# Nanobody edits against a Rhodobacterales lysozyme inhibitor

The target was a lysozyme inhibitor from Rhodobacterales.

Target sequence: MIRSVLICGLMLGAEAAQADIKSADVKMAEYICDRDVRLSVVYINSDGPEAFAVMQIEGRLVALETVRSGSGALYAEIGKNDTGYNWFTKGDEALLGHGNTEGTTILPGCHTAG

Starting nanobody, numbered sequentially rather than by an antibody scheme: QVQLVETGGGLVQAGGSLRLSCAASGNISGVYETGWYRQAPGKQRELVAAITTKGFERYADSVQGRFTISRDNAKNAVYLQMNSLTPEDTAVYFCNAKKWIGPRLFDVESYWGQGTQVTVSS

All structures and binding effects reported here were inferred by computation, not observed in experiments.

## CDR1 and CDR3 near target Thr105

In the first mutant, Y32H and G102W together sharply reduced predicted binding. Binder Tyr32, in CDR1, had hydrogen-bonded to the backbone of target Thr105 and rested against Thr105 and Pro108, while Gly102, in CDR3, only grazed target Arg35. The mutant could not be placed reliably on the target. Either the smaller, more polar ring or the bulk added at a glycine could have been responsible.

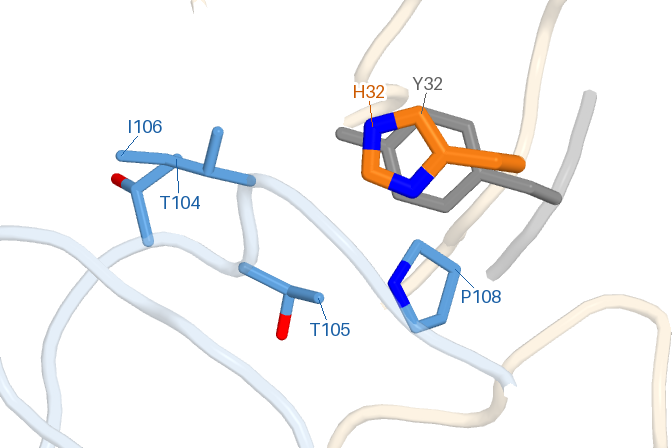
Y32H near target Thr105, Ile106 and Pro108, with the old side chain gray, the new one orange and target residues blue. These views use one predicted model apiece and draw its polar contacts as dashes; the description keeps to bonds found in a majority of the models.

The E33K, L105W mutant was predicted to bind far worse and had no dependable pose. Binder Glu33 had hydrogen-bonded to and lain against target Thr105, and binder Leu105 had nestled against target Glu58, Ile106 and Leu107. Lysine cannot replace a carboxylate as a hydrogen-bond acceptor, and tryptophan may have crowded the leucine's site. The starting design remained the parent sequence.

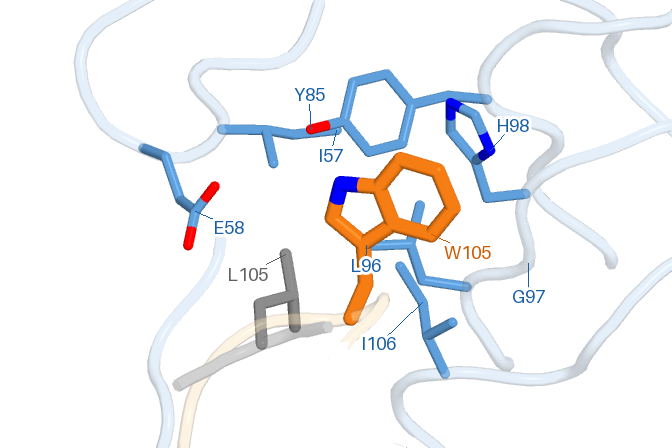
L105W overlaid on the parent pose, near target Glu58, Leu96 and Ile106.

Y32A was modelled alone and appeared to impair binding severely, leaving no credible complex. Alanine removed both the ring that had covered target Thr105 and Pro108 and the hydroxyl group. This single edit showed that the modelled interface depended on the side chain at binder position 32.

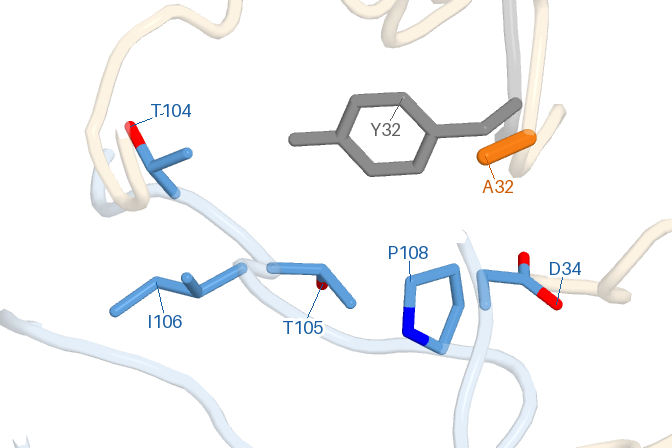
Y32A beside target Thr105, Ile106 and Pro108.

## CDR3 at target Arg35 and Thr104

W100D amounted to a loss for predicted binding. Binder Trp100 had spread across target Asp34, Arg35 and Pro108, whereas aspartate reached only Arg35, forming a salt bridge. Binder Leu105 also picked up contact with target Leu96. The new charge pair apparently did not offset the lost surface, perhaps because it placed a negative charge near Asp34.

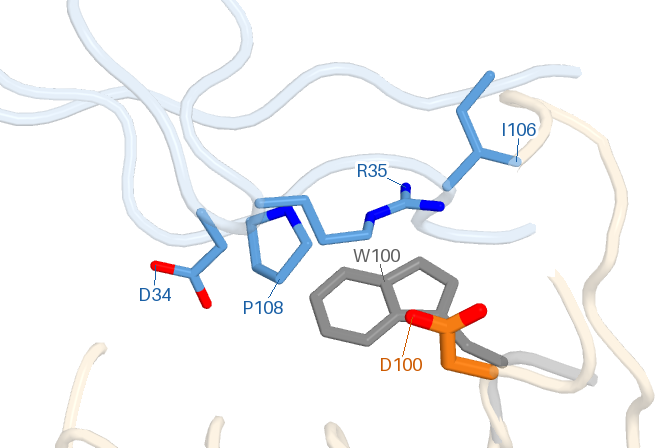
W100D near target Asp34, Arg35 and Pro108.

The model suggested that K98S with S110A left affinity about where it was, and the parent sequence was kept. Binder Lys98 had lain along target Thr104 and Thr105, while serine just brushed Thr104. Binder position 110 made no lasting contact as either residue. The long lysine side chain therefore seemed dispensable in this setting.

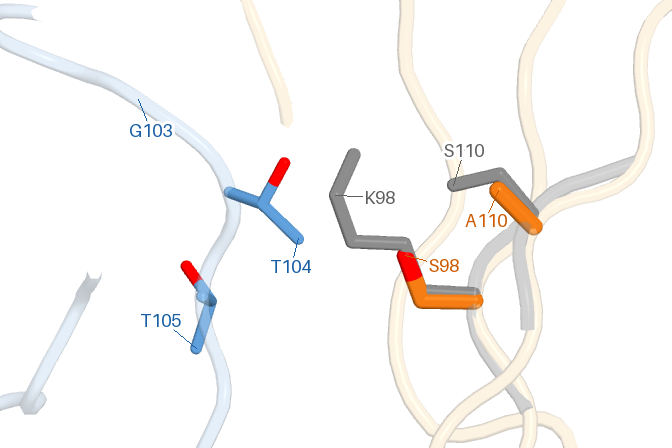
K98S and S110A, shown with target Gly103, Thr104 and Thr105.

## The three CDRs across the target's strands

For R58I with G102D, the computed result was a large loss relative to the parent sequence, with no trustworthy pose. Binder Arg58, in CDR2, had both leaned on target Phe88 and Leu95 and hydrogen-bonded to Thr105. Isoleucine is shorter and cannot form that side-chain bond. Aspartate at 102 may also have strained CDR3, so neither edit could be singled out.

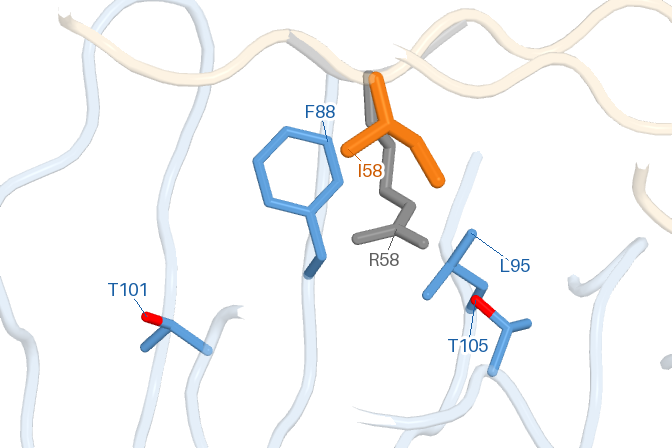
R58I overlaid on the parent pose, near target Phe88, Leu95 and Thr105.

Combining Y32S with E33K greatly reduced predicted binding, and no convincing arrangement emerged. Both CDR1 residues had hydrogen-bonded to target Thr105. Loss of the ring might have been enough, as with Y32A, so the cost of the charge reversal remained unknown.

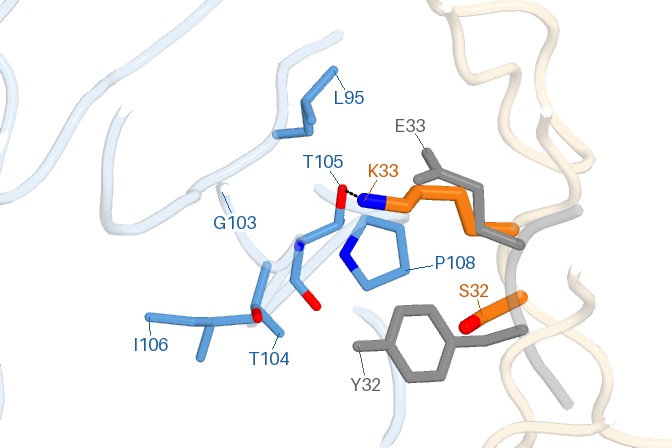
Y32S and E33K around target Thr104, Thr105 and Pro108.

The K98S, G102R mutant was expected to bind much worse and could not be positioned with confidence. Shortening binder Lys98, which met target Thr104 and Thr105, had been tolerated earlier, so suspicion fell on G102R. Tryptophan, aspartate and arginine at 102 had now all accompanied large losses, although never alone. Because the glycine hardly met target Arg35, its role may have been to permit a particular loop shape.

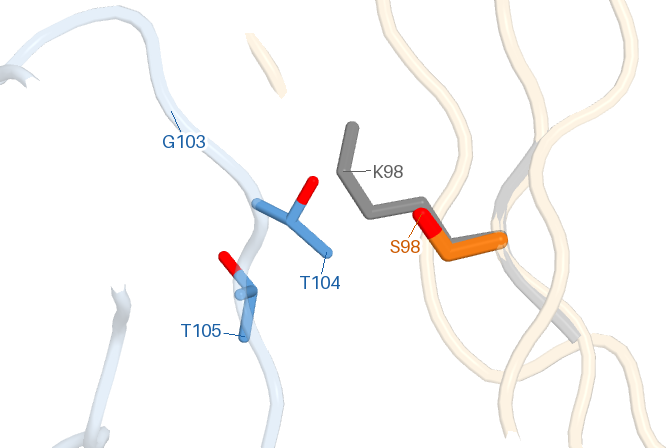
K98S overlaid on the parent pose, beside target Gly103, Thr104 and Thr105.

When W100Y and F106Y were modelled together, they appeared to impair binding. Binder Tyr100 hydrogen-bonded to target Asp34 and still touched Arg35, but gave up tryptophan's packing on Asp34 and Pro108. Binder Tyr106 kept phenylalanine's contacts with target Tyr85, His98 and Ile106 and added a hydrogen bond to Tyr85. The added bonds brought no net benefit, possibly because polar groups must shed water to form them.

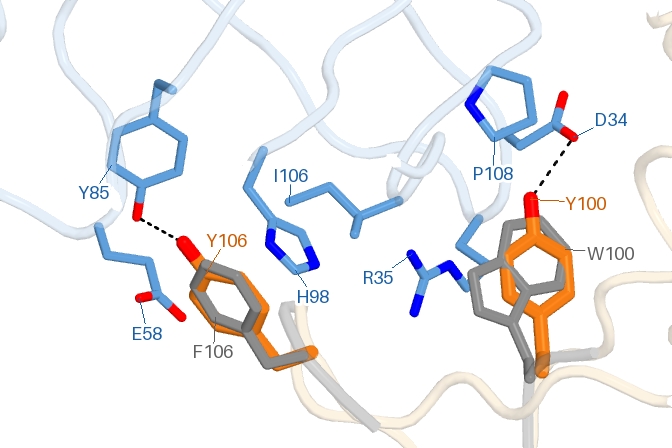
W100Y and F106Y among target Asp34, Arg35, Tyr85, His98 and Ile106.

The pair Y32S and T52V represented a large predicted loss and gave no reliable pose. Binder Thr52, in CDR2, had made only glancing contact with target Leu95 and Pro108, and valine is similar in size. Removal of the Tyr32 ring from Thr105 and Pro108 was the likelier explanation, although T52V was not tested alone. The parent sequence was still the starting design.

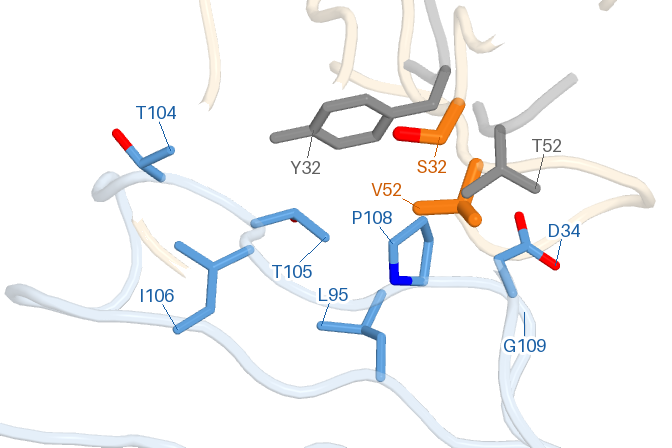
Y32S and T52V near target Leu95, Thr105 and Pro108.

## Target patches at Phe88 and Pro108

The model suggested that F56L left affinity higher than before, and this mutant became the parent sequence. In CDR2, leucine touched the same target residues as phenylalanine: Phe88, Lys90, Glu93 and Leu95. Elsewhere, binder Tyr37 gained a hydrogen bond to the backbone of target Gly103, and binder Gln64 met target Gly70. Binder Glu57 lost its backbone bond to target Lys90, and Trp100 left target Pro108. The smaller side chain may have let the nanobody settle differently while keeping the patch covered.

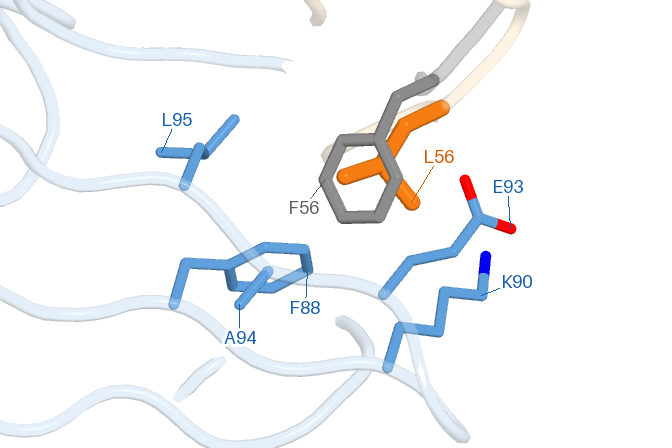
F56L against target Phe88, Lys90, Glu93 and Leu95.

For Y32F, the computed result was parity with the parent sequence, and the edit was not carried forward. Phenylalanine lost the hydrogen bond to the target Thr105 backbone, but kept the packing on Thr105 and Pro108 and added Ile106. Set against Y32A, this suggested that the ring mattered more than the hydroxyl.

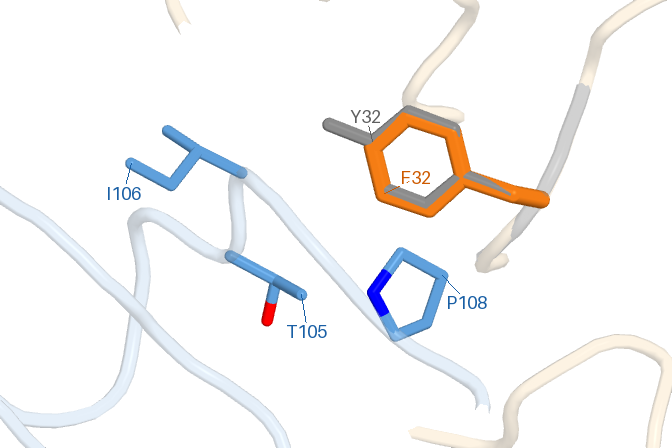
Y32F against target Thr105, Ile106 and Pro108.

## Target loops at Arg35 and Ser71

Together, K54R and W100Q boosted predicted binding, and both entered the parent sequence. Binder Arg54 preserved lysine's salt bridge with target Asp34 and also reached Gly109. Binder Trp100 had by then been touching only target Arg35, and glutamine kept that contact while adding a hydrogen bond. A neutral polar group may have suited this charged edge, but the two contributions could not be separated.

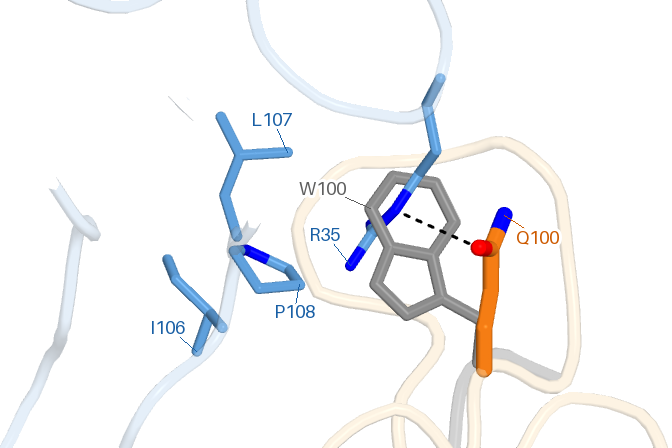
W100Q near target Arg35, Ile106 and Pro108.

The Y59D, K98L mutant was predicted to bind better and became the next parent sequence. Binder Tyr59 had only skimmed target Gly70 and Ser71. Asp59 formed a backbone-to-backbone hydrogen bond with Gly70 and bonded to both the backbone and side chain of Ser71, as suits a small acceptor beside a polar loop.

Binder Leu98 retained the contacts with target Thr104 and Thr105 but lacked a bond that lysine had by then formed to the Gly103 backbone. Binder Gln100 lost its hydrogen bond to target Arg35, and Leu105 lost contact with target Leu96. The new bonds at position 59 offered a plausible, though not isolated, source of the gain.

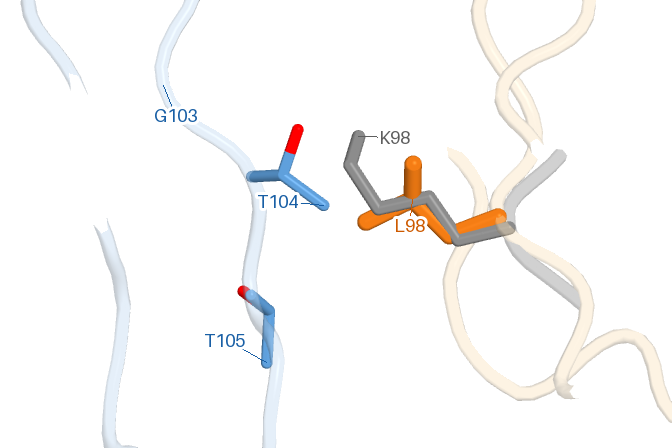
K98L beside target Gly103, Thr104 and Thr105.

## CDR2 and the CDR3 site at target Tyr85

T52P, modelled alone, appeared to impair binding severely and yielded no dependable complex. Binder Thr52 had scarcely touched target Leu95, so lost contacts did not explain the result. Proline restricts the backbone and removes its amide hydrogen, and may have distorted CDR2.

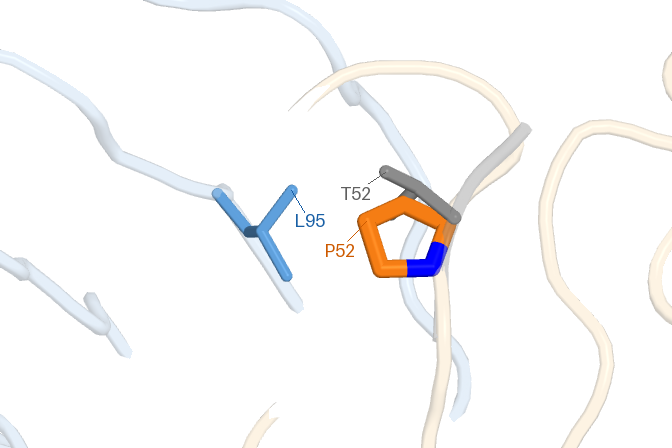
T52P overlaid on the parent pose, near target Leu95.

D59Y with F106G amounted to a large loss for predicted binding. Restoring tyrosine at binder position 59 reduced the network with target Gly70 and Ser71 to a backbone hydrogen bond with Ser71. Binder Gly106 made no lasting contact where phenylalanine had met target Tyr85, His98 and Ile106. A restored bond from binder Gln100 to target Arg35 and new packing of binder Val108 on target Ile106 evidently did not compensate.

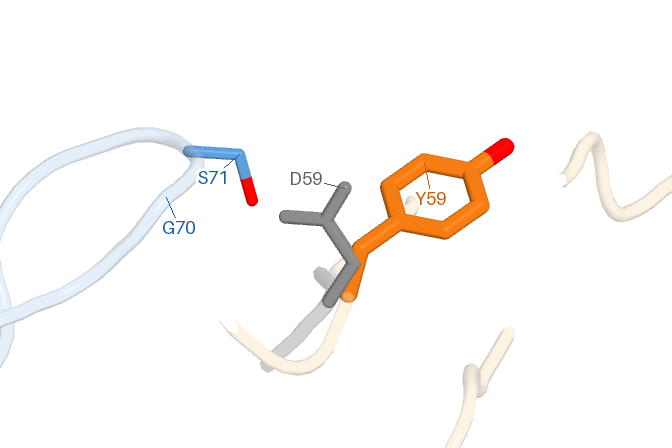
D59Y beside target Gly70 and Ser71.

The model suggested that L98F with F106L left affinity far lower than before, and the parent sequence was retained. Binder Phe98 touched target Thr104 and Thr105, as leucine had. Binder Leu106 kept target His98 and Ile106 but no longer reached Tyr85, and neighbouring Leu105 lost target Ile106. Binder Glu33 and Val108 gained packing on target Thr105 and Ile106, respectively. The smaller residue at 106 may have loosened this part of CDR3, although crowding at 98 could not be excluded.

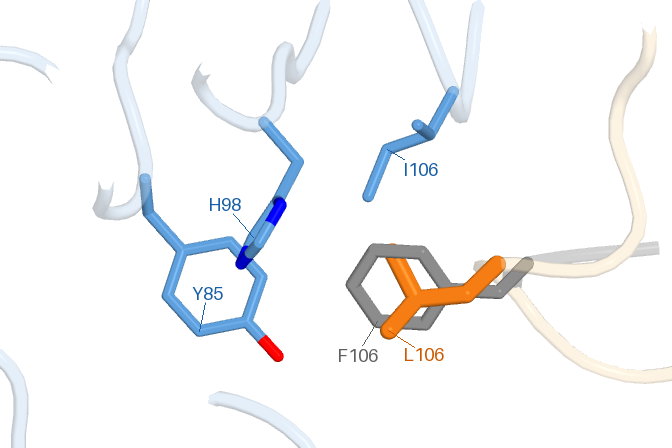
F106L near target Tyr85, His98 and Ile106.

## The complete interface

The best design carried K54R, F56L, Y59D, K98L and W100Q. It was predicted to bind far better than the starting nanobody, with a confidently modelled interface.

Final sequence: QVQLVETGGGLVQAGGSLRLSCAASGNISGVYETGWYRQAPGKQRELVAAITTRGLERDADSVQGRFTISRDNAKNAVYLQMNSLTPEDTAVYFCNALKQIGPRLFDVESYWGQGTQVTVSS

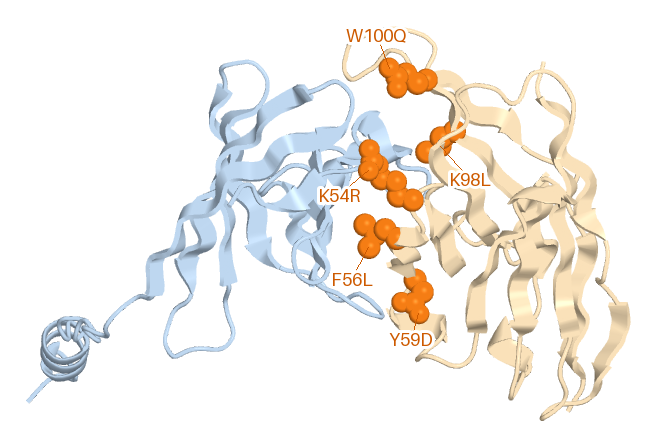
The final complex, with the target pale blue, the binder pale orange and side chains differing from the start shown as orange spheres.

The predictions favored a binder centred on target Thr105 and Ile106. An aromatic ring at binder position 32, either tyrosine or phenylalanine, covered Thr105 and Pro108, while binder Glu33 and Arg58 hydrogen-bonded to Thr105. In CDR3, Leu105 and Phe106 supplied nonpolar contact around target Ile106, with the ring reaching Tyr85 and His98. Leucine was preferred to phenylalanine at 56, over target Phe88 and Leu95, and position 98 accommodated lysine, serine or leucine in the combinations tested.

Around that centre, the favored design offered polar partners: binder Arg54 for target Asp34, Asp59 for the Gly70–Ser71 loop, and Gln100 and the CDR3 backbone for Arg35. The binder framework also contributed, with Tyr37 bonding to target Gly103, and Arg45 and Asp61 forming salt bridges with target Glu102 and Arg68.

The predictions argued most directly against removing the ring at 32, placing proline at 52 or placing aspartate at 100. Evidence from paired edits also disfavored replacing Gly102, shrinking Phe106, enlarging Leu105 and altering Glu33 or Arg58. An extra hydrogen bond or salt bridge did not by itself ensure better predicted binding.